# A minibinder against the transcriptional regulator YqjI

Target, YqjI from Eubacteriales: MLIKKPYQDLIDFSKLSGGLLLRGFLSFYVLSLLAEKKMYGKQIIDQITNMTRGEWKPSPGSIYPVLQKMVRLGLVTVYVGNVKGQSTRVYELTGLGRDALNDMRKEIKPRLKKTIELLNQHLLELEKV

Starting binder: MSSSSGYISKKEFKELLQKIEEIRERFEKLAKKSKKNKKKAKQIIQLLKILKFILEILYKENQ

In silico complex, binder last:
């Protein structure tokens, strides 16, 4: 029997739909950011907001469950640091987290292309009318 | 050059980006043209912006 990777459900884009698809893209982006450097939650939120020019501002209610799941799966470690005199959680990507990011990279490109194709088909249908 | 499943060439990036922007512009015109479709078109426009963002991440990571 083939042993399933502990993060397999996180990277299986075939089962994502609607809001779950957006959470899959959020997970991919969070791992991509942490591959560059360790960050605390507000840095992650600010970086996503800045890179999307405000088009996507993930709330603490959306970002922290994603981070907590990644810690439980061993993709990210967390420690308490001190930022401006306040205790805060600092997140860092693990080797397993880098493996998961690479696996997500393989699946996210075909999913992006398929989504573009389906949206173009939908556009053409709406423009006929 | 890494495996083809995750790799995006400069040519492929430009082609996909152009297609995303063309589709987005046409949905924006549709949203102005039809009040019936305006809310749905705006939701799709938002998705296209996120897809553009993901495409940019994939390309940046291949550099």
């Amino acid at each position: 029997m083939l042993i399933k990777k502990p993060y397999q459900d996180l990277i299986d884009f075939s089962k994502l739909s609607g809001g779950l698809l957006l959470r899959g893209f959020l997970s991919f982006y969070v791992l991509s950011l942490l591959a560059e450097k360790k960050m605390y939650g507000k840095q992650i939120i600010d970086q996503i907001t800045n890179m999307t020019r405000g088009e996507w501002k993930p709330s603490p209610g959306s970002i922290y469950p994603v981070l907590q799941k990644m810690v439980r799966l061993g993709l990210v470690t967390v420690y308490v640091g001190n930022v401006k005199g306040q205790s805060t959680r600092v997140y860092e990507l693990t080797g397993l987290g880098r493996d998961a990011l690479n696996d997500m990279r393989k699946e996210i490109k075909p999913r992006l292309k398929k989504t573009i194709e389906l949206l173009n088909q939908h556009l053409l249908e709406l423009e006929k009318v | 050059m890494s495996s083809s499943s995750g790799y995006i060439s400069k040519k492929e990036f430009k082609e996909l980006l152009q297609k995303i922007e063309e589709i987005r512009e046409r949905f924006e015109k549709l949203a102005k043209k039809s009040k019936k479709n305006k809310k749905k078109a705006k939701q799709i426009i938002q998705l296209l912006k996120i897809l553009k963002f993901i495409l940019e991440i994939l390309y940046k990571e291949n550099q």

Every structure and every change in binding described here is predicted by computation, not measured.

## Around the target's His122 and Leu123

The first candidate is Ile23Met/Arg24Ile/Phe27Tyr. In the binder's first helix, Ile23 rests against target Asn120 and Phe27 against Leu123, while Arg24 has no lasting partner. Predicted binding is neither helped nor hurt. Met23 reaches further, to target Ile116, Leu119 and Leu123, and Tyr27 hydrogen-bonds to His122 and nearby backbone. These extra contacts bring no net gain, so the starting design remains the incumbent.

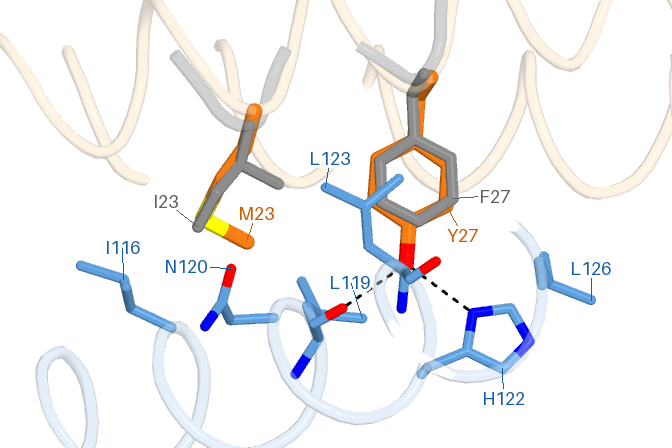
Phe27Tyr and Ile23Met near target Leu119, Asn120, His122 and Leu123, with old side chains gray, new ones orange and target residues blue. Only one of the repeated predictions is pictured each time, with dashes for its possible hydrogen bonds; only those that persist from model to model count as bonds in the text.

Lys40Arg/Leu47Tyr alters the second helix, where Lys40 hydrogen-bonds to target His122 and Leu47 touches Leu119. Were the binder to take on both, the expected result would be no change in binding. Arg40 keeps the hydrogen bond and Tyr47 turns to target Gly18 and Leu21, apparently trading one contact surface for another.

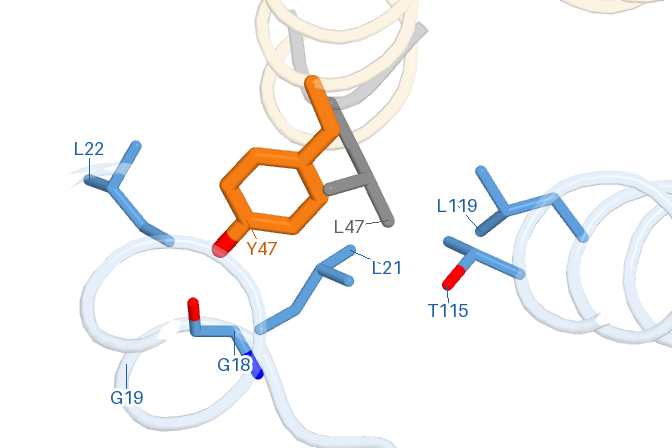
Leu47Tyr with target Gly18, Leu21 and Leu119.

Tyr7Phe/Phe27Lys changes a loop residue whose backbone bonds to target Lys109, and the ring lying on Leu123. There is reason to expect weaker binding. Phe7 keeps the backbone bond and Lys27 still reaches Leu123. I suspect a charged, flexible chain covers that leucine less well than a ring, though the two mutations are not separated.

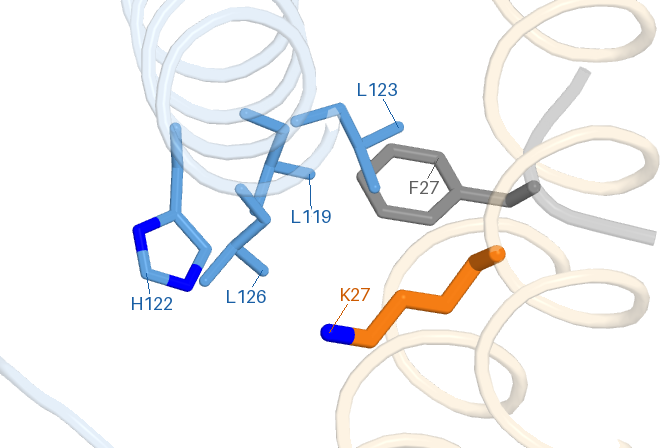
Phe27Lys beside target His122 and Leu123.

In Ile23Tyr/Phe53Lys, the outgoing isoleucine touches target Asn120, and the phenylalanine Tyr29 and Thr52. Predicted binding comes out about equal to the incumbent's. Tyr23 adds a hydrogen bond to Asn120 and Lys53 lies along Tyr29 and Met51, but binder Ile57 and Leu58 lose target Phe28. Gains and losses may cancel.

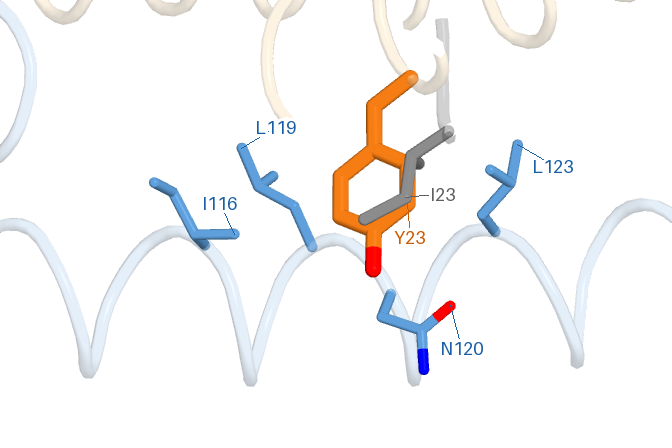
Ile23Tyr among target Ile116, Asn120 and Leu123.

## Along the binder's second helix

Next is Leu30Ile/Ile45Val/Ile50Thr. Leu30 meets target Leu126, Ile50 meets Trp56, and Ile45 has no stable contact. If these mutations go in, binding is predicted to stay about the same. Ile30 retains Leu126, and Thr50 touches Leu22, Phe25 and Trp56, so the smaller side chain seems to fit here.

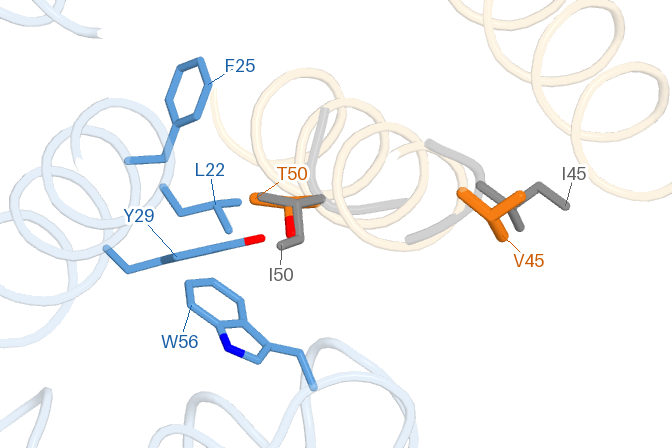
Ile50Thr and Ile45Val, shown with target Leu22, Phe25 and Trp56.

Tyr7Leu/Phe53Thr removes two rings, one from the residue bonded to target Lys109 and one lying against Tyr29 and Thr52. The pair neither helps nor hurts modelled binding. Leu7 preserves the bond, which needs only backbone, and Thr53 hydrogen-bonds to Tyr29. Neither ring looks essential in this background.

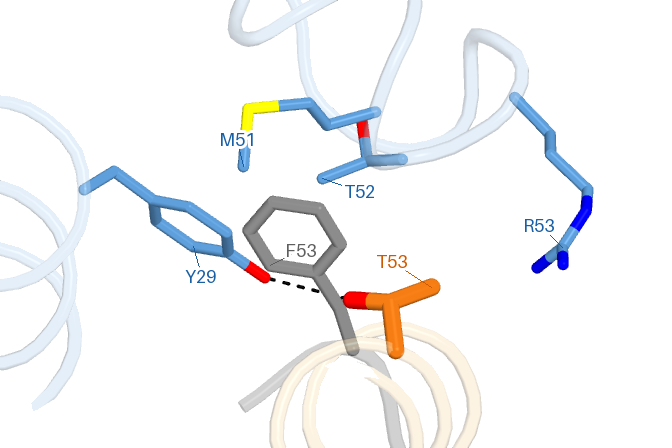
Phe53Thr near target Tyr29 and Thr52.

Leu55Tyr/Glu61Val replaces a leucine that just grazes target Leu112 and a glutamate salt-bridged to Arg105. Were the binder to adopt them, predicted binding would be essentially unchanged. Tyr55 settles against Leu112, and Val61 touches Arg105 without a charge. Either the salt bridge is worth little or the new packing compensates.

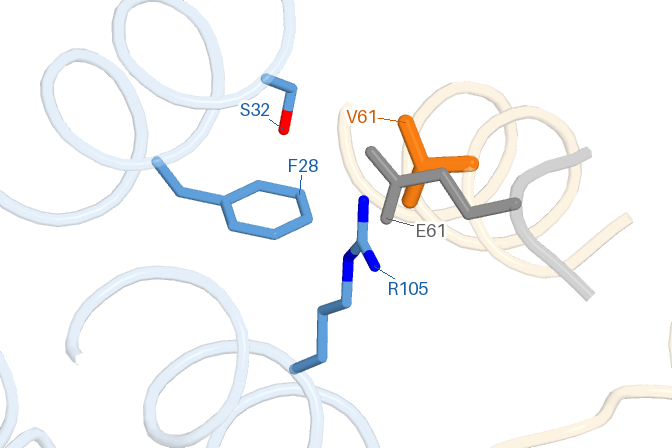
Glu61Val beside target Arg105.

## The target helix from Arg105 to Glu127

Phe27Tyr/Glu61Gly revisits the ring on target Leu123 and the salt bridge to Arg105. There is reason to expect stronger binding, and this candidate becomes the incumbent. The Tyr27 hydroxyl adds hydrogen bonds, with the residue now bonded to target His122 and the backbone of Leu119 and Leu123. Gly61 all but leaves Arg105, while binder Leu51 and Leu55 gain Leu112. Tyr27 is an appealing explanation, but it was also in the neutral first candidate, so the credit belongs to the pair.

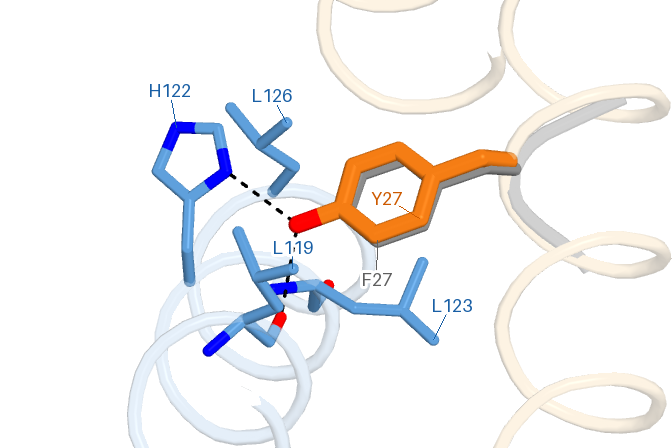
Phe27Tyr with target Leu119, His122 and Leu123.

Tyr27Asp/Leu51Glu puts acids in place of that tyrosine and of a leucine nestled among target Phe25, Leu112 and Thr115. Predicted binding comes out weaker than the incumbent's. Asp27 loses the hydrogen bonds and Glu51 loses Phe25. Both probably pay for bringing a charge against nonpolar surface.

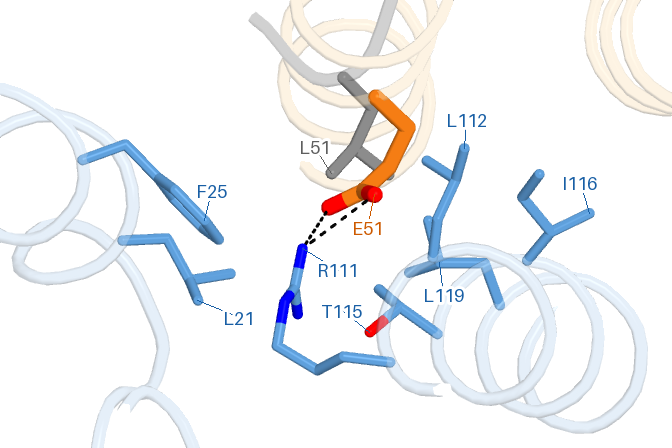
Leu51Glu among target Phe25, Leu112 and Thr115.

## Around the target's Phe25, Phe28 and Tyr29

Arg26His/Ile57Phe changes an arginine that touches target Leu123 and pairs with Glu127, and an isoleucine against Phe28, Tyr29 and Ser32. If both are introduced, binding is expected to weaken. His26 lacks the salt bridge, Phe57 exchanges Tyr29 for Met51, and binder Ile54 loses Phe28. The ring may be too bulky, though the lost charge could also contribute.

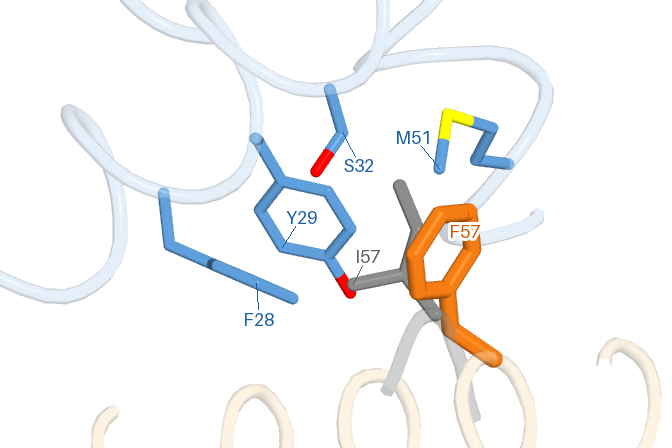
Ile57Phe near target Phe28, Tyr29, Ser32 and Met51.

In Asn37Phe/Phe53Leu, the asparagine only brushes target Leu126, while the phenylalanine now touches Thr52, Glu55 and Trp56. The combination hurts predicted binding. Phe37 gains His122 and Leu126, Leu53 shifts to Tyr29 and Met51, and Tyr27 loses a backbone bond. Since position 53 earlier tolerated lysine and threonine, the contacts give no clear cause.

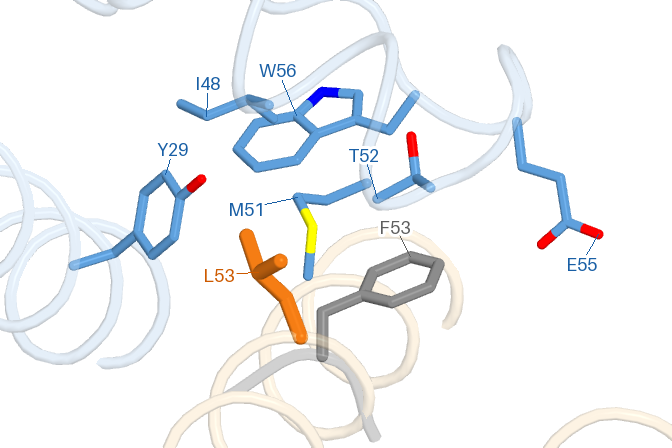
Phe53Leu with target Tyr29, Met51, Thr52 and Trp56.

Leu48Lys/Leu51Phe/Ile54His alters the middle of the interface. Leu48 covers target Leu119, Leu51 meets Phe25, Leu112 and Thr115, and Ile54 sits among Phe25, Phe28, Tyr29, Trp56, Ile108 and Leu112. Were the binder to take on all three, the predicted result would be a large loss of binding. Lys48 has no lasting contact, Phe51 loses Phe25, and His54 hydrogen-bonds to Tyr29 but gives up Trp56, Ile108 and Leu112. One polar bond is presumably poor payment for so much hydrophobic packing.

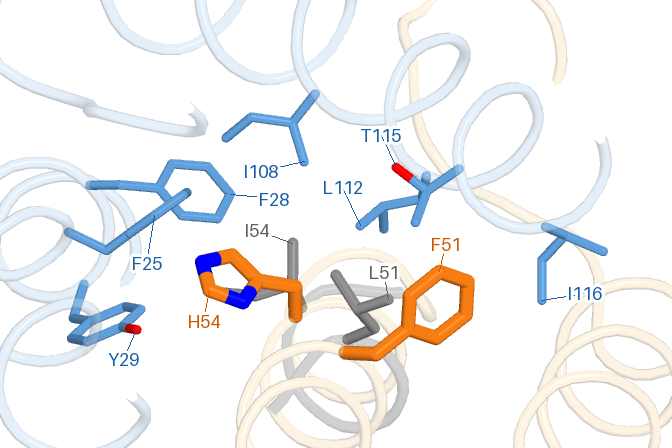
Ile54His and Leu51Phe with target Phe25, Phe28, Tyr29, Ile108 and Leu112.

Ile23Met/Leu30Phe/Ile57Leu changes the residues facing target Asn120, the Leu123 and Leu126 pair, and the patch of Phe28, Tyr29 and Ser32. There is reason to expect stronger binding, and all three carry forward into the new incumbent. Met23 adds Leu119, while Phe30 and Leu57 keep their predecessors' partners. Salt bridges to target Lys113 and Glu127 disappear. A better nonpolar fit may outweigh them, but no single mutation can be credited.

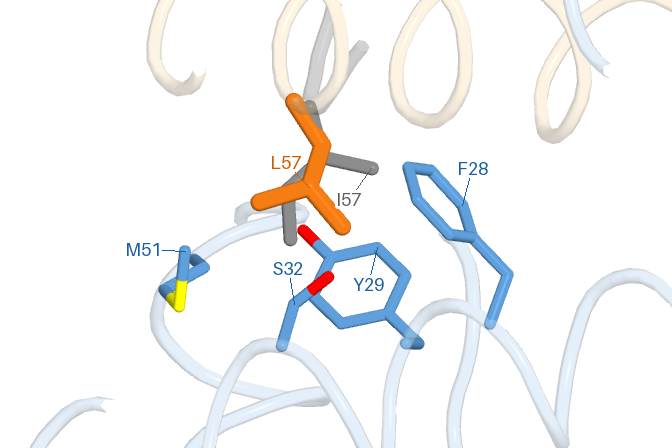
Ile57Leu against target Phe28, Tyr29 and Ser32.

## Near the target's Leu21 and Leu22

Leu47Ile/Ile50Thr replaces a leucine now only skimming target Leu22, Thr115 and Leu119, and an isoleucine against Leu22 and Trp56. Predicted binding comes out weaker than the incumbent's. Ile47 turns to target Leu16, and Thr50 meets Phe25 instead of its former partners. Thr50 was tolerated earlier, so I suspect Ile47 or the changed background.

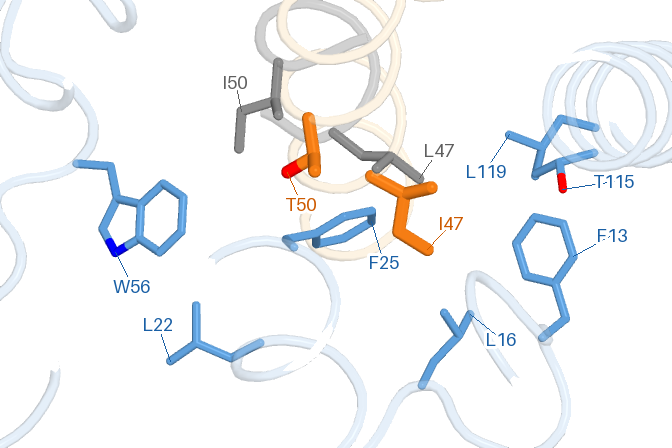
Leu47Ile and Ile50Thr with target Leu16, Leu22, Phe25 and Trp56.

Leu47Ile/Lys52Arg changes the same leucine and a lysine lying near the like charge of target Arg53. If these are introduced, binding is predicted to weaken. Ile47 touches target Leu21, Arg52 has no stable partner, and binder Leu58 loses Phe28. Isoleucine branches close to the backbone and may seat this helix less well.

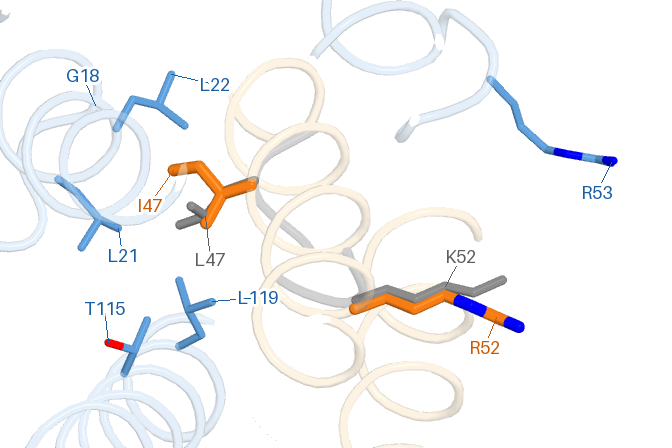
Leu47Ile and Lys52Arg, shown with target Leu21, Leu22 and Arg53.

Phe13Tyr/Lys40Ile/Leu47Ile combines that leucine mutation with changes to binder Phe13, which has no regular target contact, and Lys40, now grazing target Leu126. Together they hurt predicted binding badly. Tyr13 and Ile40 contribute little contact, Ile47 again meets target Leu21, and Tyr27 loses its packing against Leu119. The contacts do not explain so large a drop. Ile47 is common to these three candidates but is never tried alone.

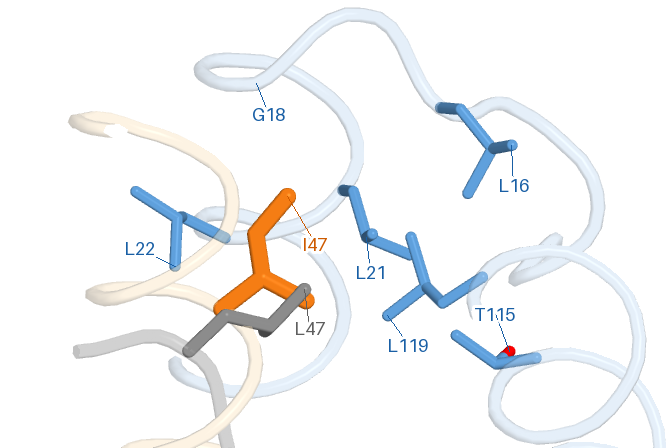
Leu47Ile near target Leu21, Leu22 and Leu119.

## The whole interface

The best design overall carries Ile23Met/Phe27Tyr/Leu30Phe/Ile57Leu/Glu61Gly. It is predicted to bind far better than the starting binder, with a confidently modelled interface.

Final binder: MSSSSGYISKKEFKELLQKIEEMRERYEKFAKKSKKNKKKAKQIIQLLKILKFILELLYKGNQ

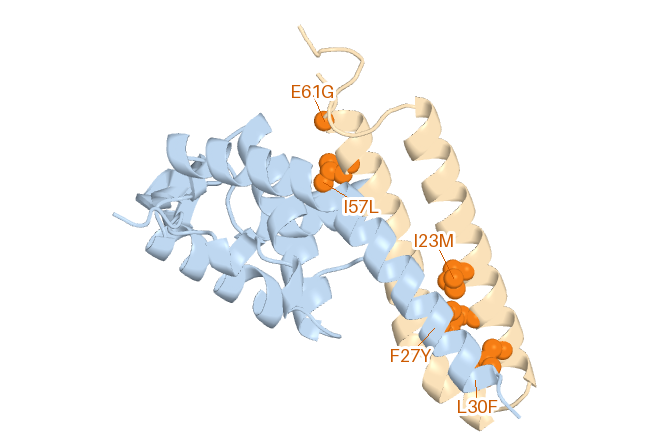
The final complex, with the target pale blue, the binder pale orange and side chains that differ from the start as orange spheres.

The predictions favor a mostly hydrophobic interface. In the binder's second helix, they favor aliphatic side chains at 48, 51, 54, 57 and 58, covering target Phe25, Phe28, Tyr29, Ile108, Leu112 and Leu119. In the first helix, they favor methionine at 23 and phenylalanine at 30 over the target's Leu119, Leu123 and Leu126, with tyrosine at 27 adding hydrogen bonds to His122 and the backbone. These preferences all come from combinations of mutations.

Binder positions 7 and 53 accept some variety, and the salt bridge from 61 appears dispensable. The predictions argue against charges at 27, 48 and 51, histidine at 54, rings at 51 and 57, and isoleucine at 47. Added contacts alone do not ensure a predicted gain, and the safer course is to keep the nonpolar core closely fitted.